# Fitting a nanobody to ArsD

How can a nanobody cover a largely nonpolar protein surface while accommodating the polar groups scattered across it? That is the problem at this site on ArsD, the arsenite efflux transporter metallochaperone from Acetobacterium, where helices and loops present valine, leucine and methionine beside asparagine and glutamate. All structures and binding outcomes here are computed, and none comes from an experiment.

The target, possibly a single domain of the protein: MNKVEIYDPAMCCSSGVCGPGVDPELLRVAAMINVLEGEGKKILRHGLSEEPMAFVTSKIVNDLIVNEGVEVLPVTVVDGEVKKKKAYPSNTELAKWSGMTEEEIVKLTVKAQIATVIGK

The starting nanobody: QVQLVESGGGLVQPGGSLRLSCAASRSISDIDITGWYRQAPGKERESVASHLGRGRTVYADSVKGRFTISRDNAKNTVYLQMNSLKPEDTAVYYCTTASFPYGDYSWGQGTQVTVSS

Co-folded model of the target and the binder:
Amino acid sequence: MNKVEIYDPAMCCSSGVCGPGVDPELLRVAAMINVLEGEGKKILRHGLSEEPMAFVTSKIVNDLIVNEGVEVLPVTVVDGEVKKKKAYPSNTELAKWSGMTEEEIVKLTVKAQIATVIGK
Amino acid sequence: QVQLVESGGGLVQPGGSLRLSCAASRSISDIDITGWYRQAPGKERESVASHLGRGRTVYADSVKGRFTISRDNAKNTVYLQMNSLKPEDTAVYYCTTASFPYGDYSWGQGTQVTVSS
Repeated sequence: MNKVEIYDPAMCCSSGVCGPGVDPELLRVAAMINVLEGEGKKILRHGLSEEPMAFVTSKIVNDLIVNEGVEVLPVTVVDGEVKKKKAYPSNTELAKWSGMTEEEIVKLTVKAQIATVIGK
Repeated sequence: QVQLVESGGGLVQPGGSLRLSCAASRSISDIDITGWYRQAPGKERESVASHLGRGRTVYADSVKGRFTISRDNAKNTVYLQMNSLKPEDTAVYYCTTASFPYGDYSWGQGTQVTVSS
């Protein structure tokens, strides 16, 4: 059982959509999350602007922010363990931490890369 | 639990300006997140502006270039300067503080802003 949570830094709007200036890394991450959701795997997202309570009440995330500042974001927590700081996970990491097999990881990362390039 | 009191709301014509203030009952640390949310009638509450400490700020697209969040840690006060106000800015505005050292997140009672001719 893998509970994957991404704690996002504060963004320019609550939806993460900020006109034509959308960050390509955010598009990549969203595409991979969407692919994994199609496989029945849910990755939770917490935005600092939308859900500051989630950051304050998580001991692990709160401790990181107290010790390192908000510059530590984004942070990925898998089953209560910090797996990534100051960067979003790769598509391979997202698939792996969601419990996909080696074969599935290869297939899904290719699918997500195609979706990112053509905006699907 | 920190107490937050907003002030500075009111009725203003389109194109006008208002400055909202939020007085905190406790010191605001360099790593605390402060912010302003708003809720218009029949709408969901939305983030307007956030101050992440150390000069870092984030704004909603709808207010970017018109609103400026700032804070004065010596006075434990957060501000929202609202310029070029539009009828769409009409809402109750809430101040928030997420304090990581204290582990709490608080809201004020809100202050009404009405932009109408």

Numbering runs sequentially along each chain and follows no antibody scheme. Each round makes substitutions in the binder's loops (CDR1, CDR2 and CDR3) and is judged against the template, the best design so far.

## Round 1

Ile33 in CDR1 rests against target Leu48, and Val58 in CDR2 against target Ala10 and Met11. What happens when p.Ile33Phe and p.Val58Trp make both aromatic?

Result: The variant is predicted to bind far worse, and the template stays. No reliable binding arrangement emerges. The rings may be too bulky for these target loops, though neither can be blamed individually.

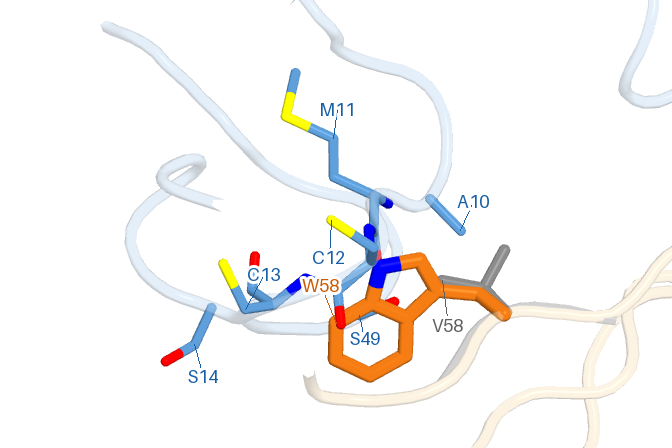
Binder p.Val58Trp is overlaid on the template's pose near target Ala10 and Met11, with the old side chain gray, the new one orange and target residues blue. Dashes in these pictures mark polar contacts in a single prediction; the text counts only contacts that most of the models share.

## Round 2

Leu52 in CDR2 contacts target Ala10, while Tyr105 in CDR3 lies on target Pro52 and Met53. How do p.Leu52Glu and p.Tyr105Ile fare?

Result: Predicted binding is worse, so both are dropped. The variant cannot be placed with confidence. Burying a carboxylate or losing a flat aromatic face could each be costly.

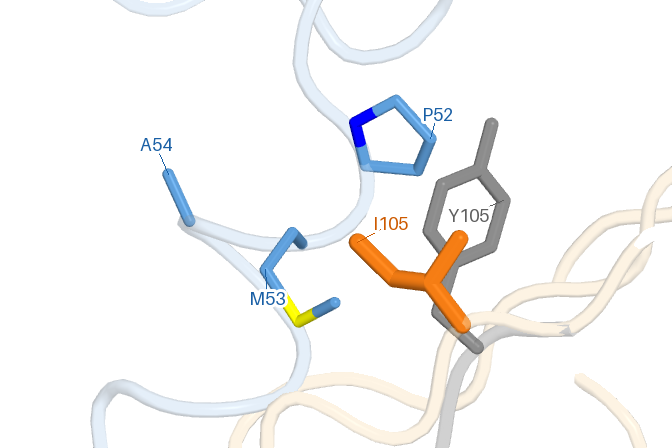
Binder p.Tyr105Ile is overlaid on the template's pose near target Pro52 and Met53.

## Round 3

Tyr59 in CDR2 grazes target Cys12, and Ala98 in CDR3 just reaches target Pro52 and Val56. What follows from p.Tyr59Val and p.Ala98Leu?

Result: This design is predicted to bind better and becomes the template. Leu98 settles against target Pro52 and Val56, while Val59 makes no lasting contact. Binder Ile33 gains target Val70, and binder Val58 loses target Ala10. Leucine plausibly fills a nonpolar gap left by alanine, although the pair does not isolate its effect.

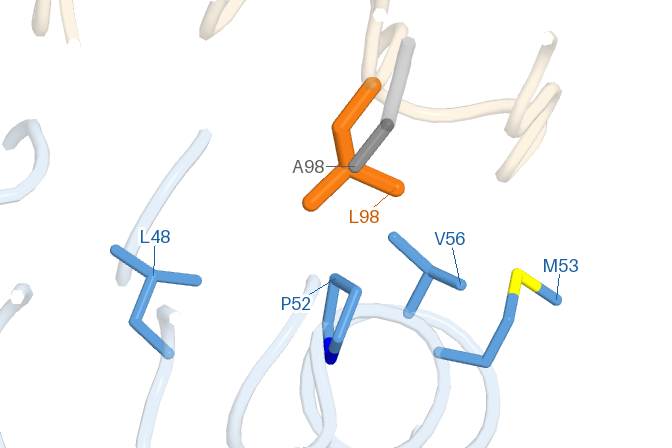
Binder p.Ala98Leu is shown with target Leu48, Pro52, Met53 and Val56.

## Round 4

Ile33 in CDR1 now touches target Leu48 and Val70, whereas Ser50 in CDR2 has no regular partner. What do p.Ile33Pro and p.Ser50Thr do?

Result: The pair is predicted to bind far worse and is discarded. Without a dependable model of the complex, the cause is uncertain. Proline removes a backbone NH and restricts the chain, which may distort CDR1.

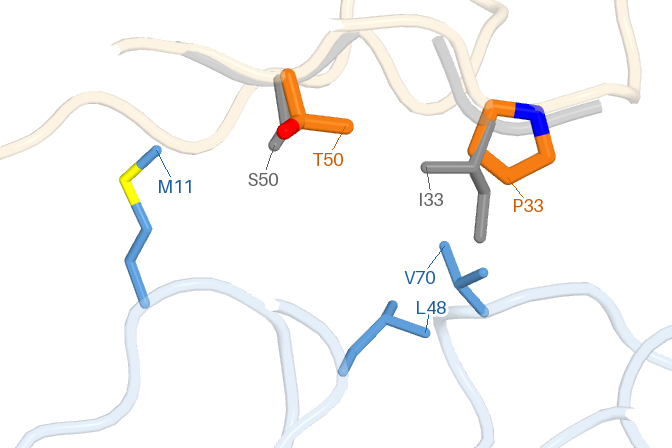
Binder p.Ile33Pro and p.Ser50Thr are overlaid on the template's pose near target Met11, Leu48 and Val70.

## Round 5

Val59 in CDR2 makes no persistent contact with ArsD. Does restoring a ring through p.Val59Phe matter?

Result: Predicted binding is essentially unchanged, and the template keeps valine. Phe59 only brushes target Met11, suggesting that a ring here buries little useful surface.

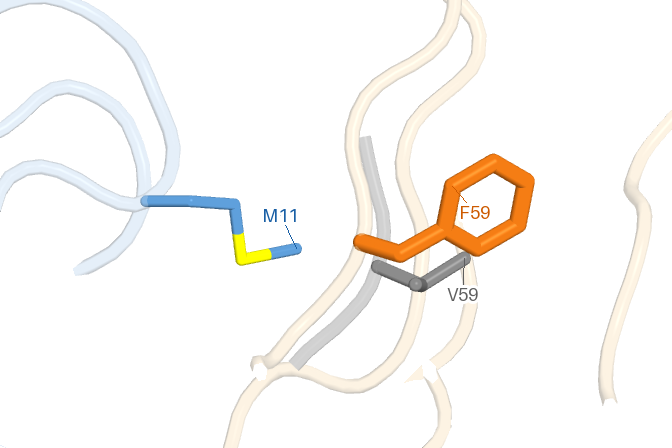
Binder p.Val59Phe is shown with target Met11.

## Round 6

In CDR3, Phe100 sits against target Val56 and Ile65, and Pro101 skims target Val66. What is the effect of p.Phe100Gln with p.Pro101Arg?

Result: Binding is predicted to be far worse, leaving the template in place. The variant finds no convincing orientation. Polar side chains probably suit this aliphatic surface poorly, since they must shed water with little compensation.

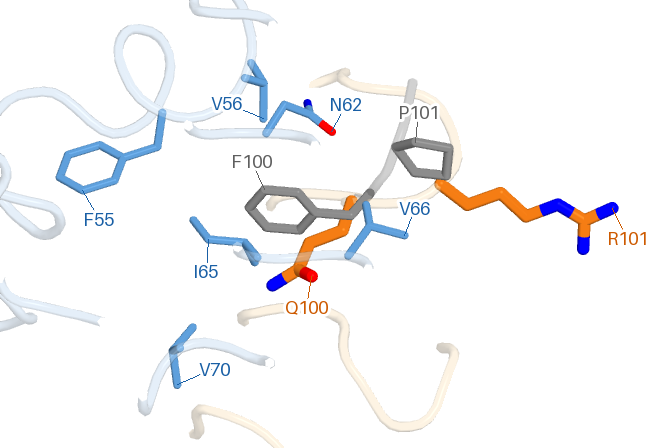
Binder p.Phe100Gln and p.Pro101Arg are overlaid on the template's pose near target Val56, Ile65 and Val66.

## Round 7

Leu52 in CDR2 lightly touches target Ala10 and Val70, and Phe100 in CDR3 covers target Val56 and Ile65. How does the design respond to p.Leu52Trp and p.Phe100Asn?

Result: It is predicted to bind far worse, and neither substitution is kept. New contacts cannot be assigned reliably. Asparagine likely leaves the nonpolar patch uncovered, while tryptophan may crowd its surroundings.

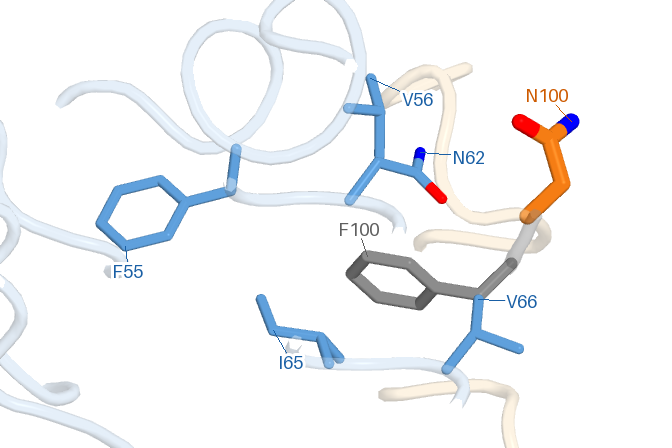
Binder p.Phe100Asn is overlaid on the template's pose near target Val56, Asn62 and Ile65.

## Round 8

Ile31 in CDR1 leans on target Val66, near where binder Phe100 meets target Val56 and Ile65. What if p.Ile31Asp and p.Phe100Arg introduce charges?

Result: The charged variant is predicted to bind far worse and is set aside. Its placement is uncertain, but the hydrocarbon side chains that the old residues touched offer neither charge a partner, a likely penalty.

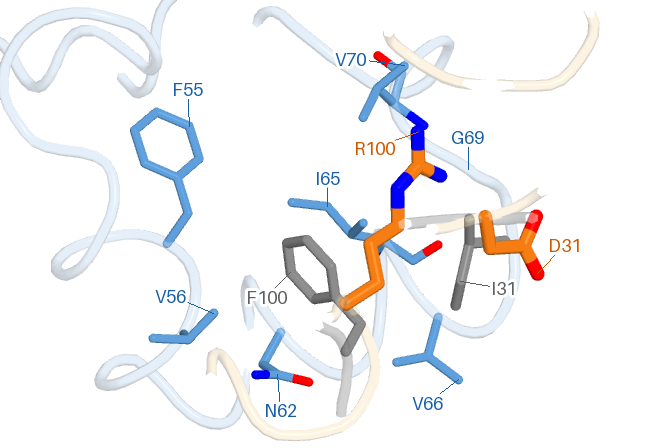
Binder p.Ile31Asp and p.Phe100Arg are overlaid on the template's pose near target Val56, Ile65 and Val66.

## Round 9

Leu52 in CDR2 grazes target Ala10 and Val70, as Gly103 in CDR3 does target Met53 and Val56. What comes of p.Leu52Val and p.Gly103Tyr?

Result: The template stands, because the variant is predicted to bind far worse. No well-defined complex results. Valine may lack reach, or tyrosine may not fit the space or backbone shape available to glycine.

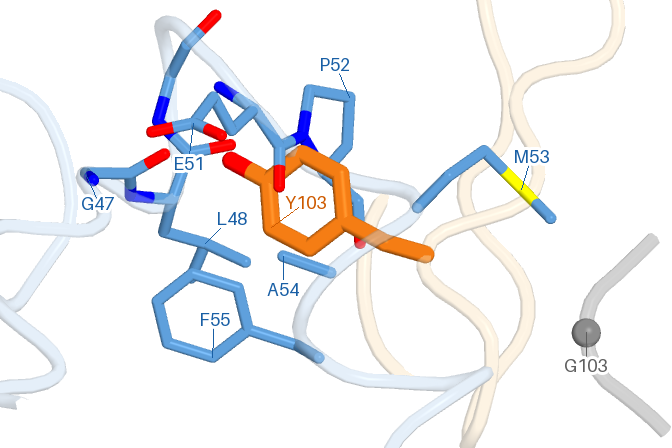
Binder p.Gly103Tyr is overlaid on the template's pose near target Leu48, Pro52 and Met53.

## Round 10

Ser29 in CDR1 has no stable contact with the target. What does a negative charge from p.Ser29Asp do?

Result: The variant is predicted to bind better and takes over as the template. Asp29 has no stable target contact either, so the contacts do not explain the gain.

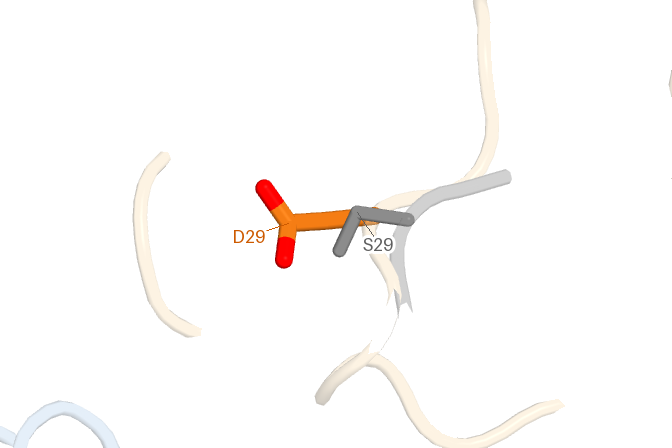
Binder p.Ser29Asp is shown with no target residue near enough to draw.

## Round 11

Gly103 and Asp104 in CDR3 both make glancing contact with target Met53 and Val56. How do the longer side chains of p.Gly103Lys and p.Asp104Glu fare?

Result: Together they are predicted to bind better, and both join the template. Lys103 lies against target Asn62, while Glu104 just reaches target Val56. Binder Leu52 closes on target Ala10, and binder Arg56 gains a salt bridge to target Glu71. Binder Val58 and Phe100 lose their packing with target Met11 and Phe55, respectively. Lysine's flexible reach may help, but its share is not isolated.

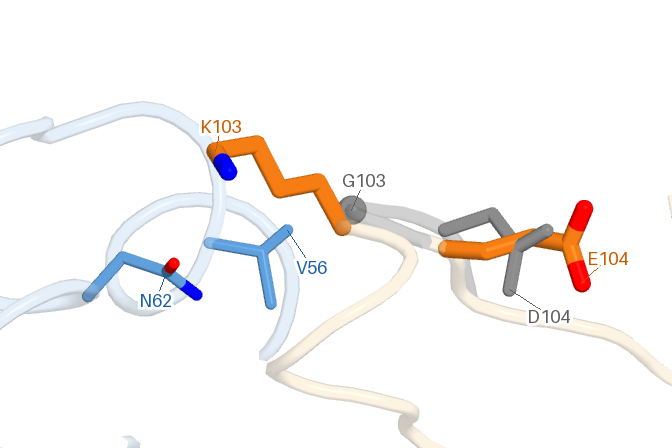
Binder p.Gly103Lys and p.Asp104Glu are shown with target Val56 and Asn62.

## Round 12

Ile31 in CDR1 contacts target Val66. Phe100 in CDR3 nestles among target Val56, Ile65 and Val70, its backbone hydrogen-bonded to target Asn62. What happens on trimming both with p.Ile31Val and p.Phe100Gly?

Result: Predicted binding is far worse, and the template is retained. The modelled arrangement is unreliable. Losing an entire ring and loosening the backbone probably costs more than losing one carbon at position 31, though the effects are not separated.

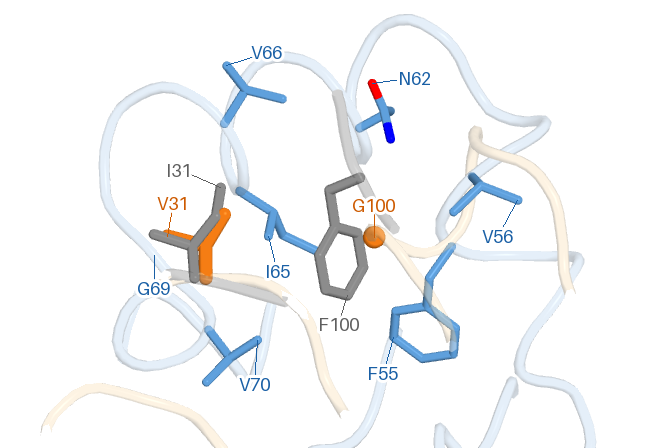
Binder p.Ile31Val and p.Phe100Gly are overlaid on the template's pose near target Val56, Ile65, Val66 and Val70.

## Round 13

Ile33 in CDR1 meets target Leu48 and Val70, and Leu52 in CDR2 meets target Ala10. What do p.Ile33Pro and p.Leu52Ile bring?

Result: This variant is predicted to bind far worse and goes no further. It has no trustworthy docking position. Proline is the shared suspect with round 4, although isoleucine's branching near the backbone could also interfere.

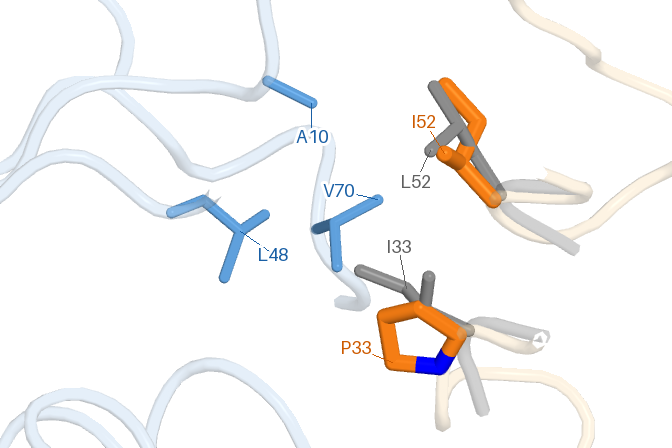
Binder p.Ile33Pro and p.Leu52Ile are overlaid on the template's pose near target Ala10, Leu48 and Val70.

## Round 14

Asp30 in CDR1 lacks a consistent target partner, and Ser99 in CDR3 skims target Val56. Does the more positive charge from p.Asp30Ser and p.Ser99Arg matter?

Result: The design is predicted to bind about as well as the template, which stays. Neither new residue holds a target contact. Binder Tyr37 and Val58 gain packing against target Ser49 and Met11, respectively, while binder Leu52 and Lys103 lose it against target Ala10 and Asn62. These shifts may cancel.

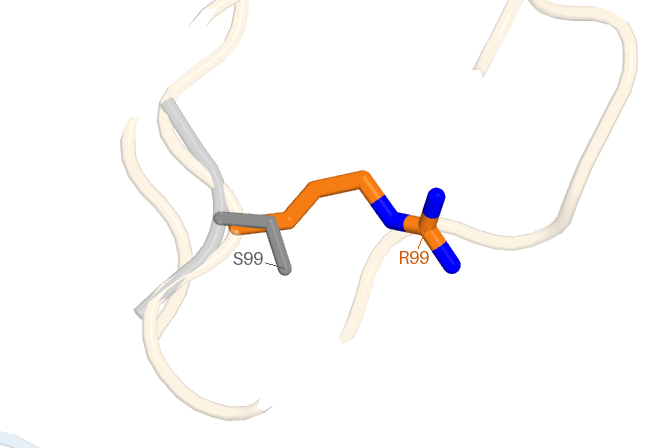
Binder p.Ser99Arg is shown with no target residue near enough to draw.

## Round 15

Pro101 in CDR3 only brushes target Val66. What is the effect of p.Pro101Val?

Result: Predicted binding is about the same, so proline remains. Val101 touches target Val66 just as lightly, which may explain the lack of change, although binder Val58 regains target Met11.

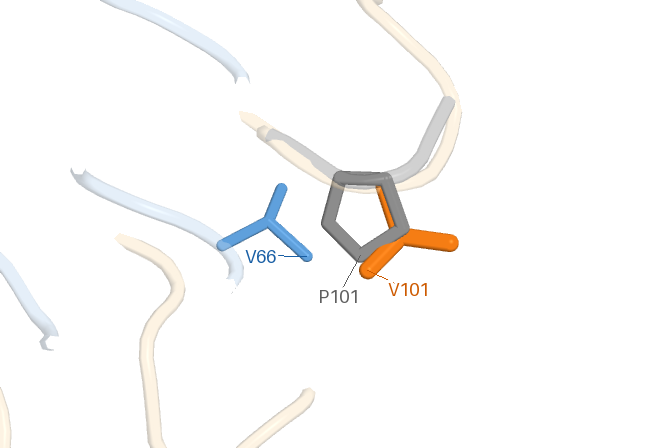
Binder p.Pro101Val is shown with target Val66.

## Round 16

In CDR3, Ser99 grazes target Val56 and Pro101 grazes target Val66. What happens when p.Ser99Arg and p.Pro101Val are combined?

Result: The combination is predicted to bind better and becomes the template. Val101 now presses against target Val66, while Arg99 only skims target Val56. Binder Val58 regains target Met11, and binder Lys103 loses its packing against target Asn62. Since rounds 14 and 15 bring no gain, the two substitutions may cooperate in shaping the loop around binder Phe100.

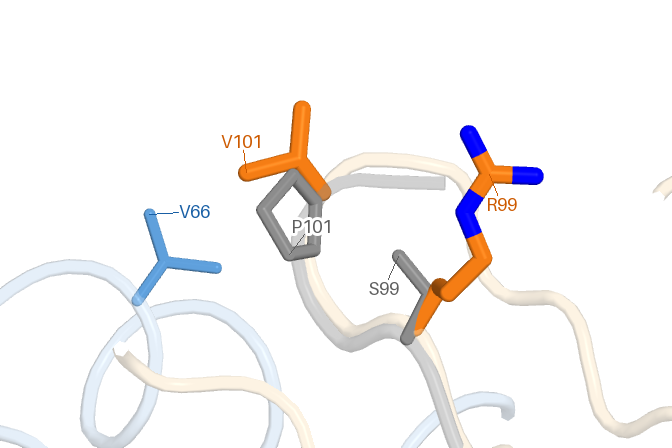
Binder p.Ser99Arg and p.Pro101Val are shown with target Val66.

## Round 17

Leu52 in CDR2 rests on target Ala10, and Tyr105 in CDR3 on target Pro52 and Met53. How do p.Leu52Phe and p.Tyr105His fare?

Result: The variant is predicted to bind far worse and is not adopted. Yet Phe52 reaches target Ala10, Leu48 and Val70, His105 keeps tyrosine's partners, and binder Phe100 gains target Phe55. The contacts leave this loss unexplained.

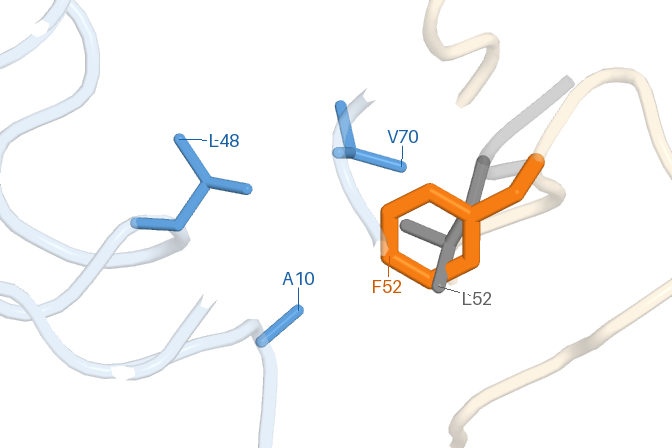
Binder p.Leu52Phe is shown with target Ala10, Leu48 and Val70.

## The resulting design

The best design overall is the template from round 16: QVQLVESGGGLVQPGGSLRLSCAASRSIDDIDITGWYRQAPGKERESVASHLGRGRTVVADSVKGRFTISRDNAKNTVYLQMNSLKPEDTAVYYCTTLRFVYKEYSWGQGTQVTVSS

It carries p.Ser29Asp, p.Tyr59Val, p.Ala98Leu, p.Ser99Arg, p.Pro101Val, p.Gly103Lys and p.Asp104Glu. It is predicted to bind far better than the starting nanobody, with moderate confidence in the modelled interface.

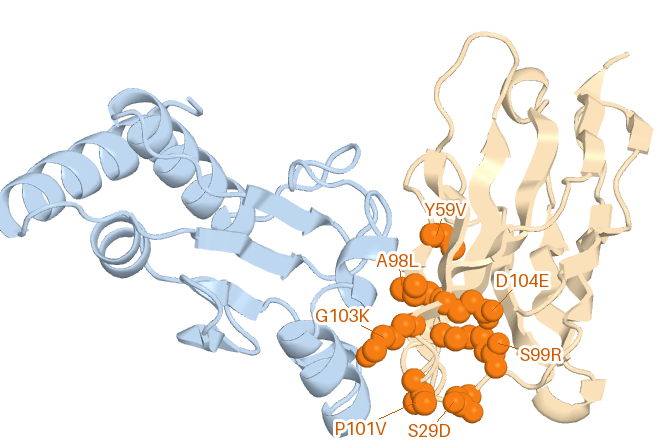
The whole final complex shows the target in pale blue and the binder in pale orange, with side chains that differ from the start as orange spheres.

## What ArsD wants from a binder

The predictions favor nonpolar side chains over the target's helices. From CDR3, Leu98 covers target Pro52 and Val56, Phe100 covers target Val56, Ile65 and Val70, Val101 meets target Val66, and Tyr105 lies on target Pro52 and Met53. Aliphatic binder residues extend this surface: Ile31 at target Val66, Ile33 at target Leu48 and Val70, Leu52 at target Ala10, and Val58 at target Ala10 and Met11.

Polar groups complete the modelled fit. Binder Lys103 and the Phe100 backbone hydrogen-bond to target Asn62, and framework Tyr37 and Asp61 to the backbones of target Ser49 and Gly19, respectively. Target Glu71 forms a salt bridge with binder Arg54, where the starting design uses Arg56. Binder Asp29 is also favored despite lacking a lasting target contact, as is Arg99 when paired with Val101.

The predictions disfavor polar residues or glycine at binder position 100, proline at 33, aromatic rings at 33 and 58 together, and every tested replacement of Ile31, Leu52 or Tyr105. All these warnings come from paired substitutions, so they argue for preserving the nonpolar core as a whole without fixing the cost at any single position.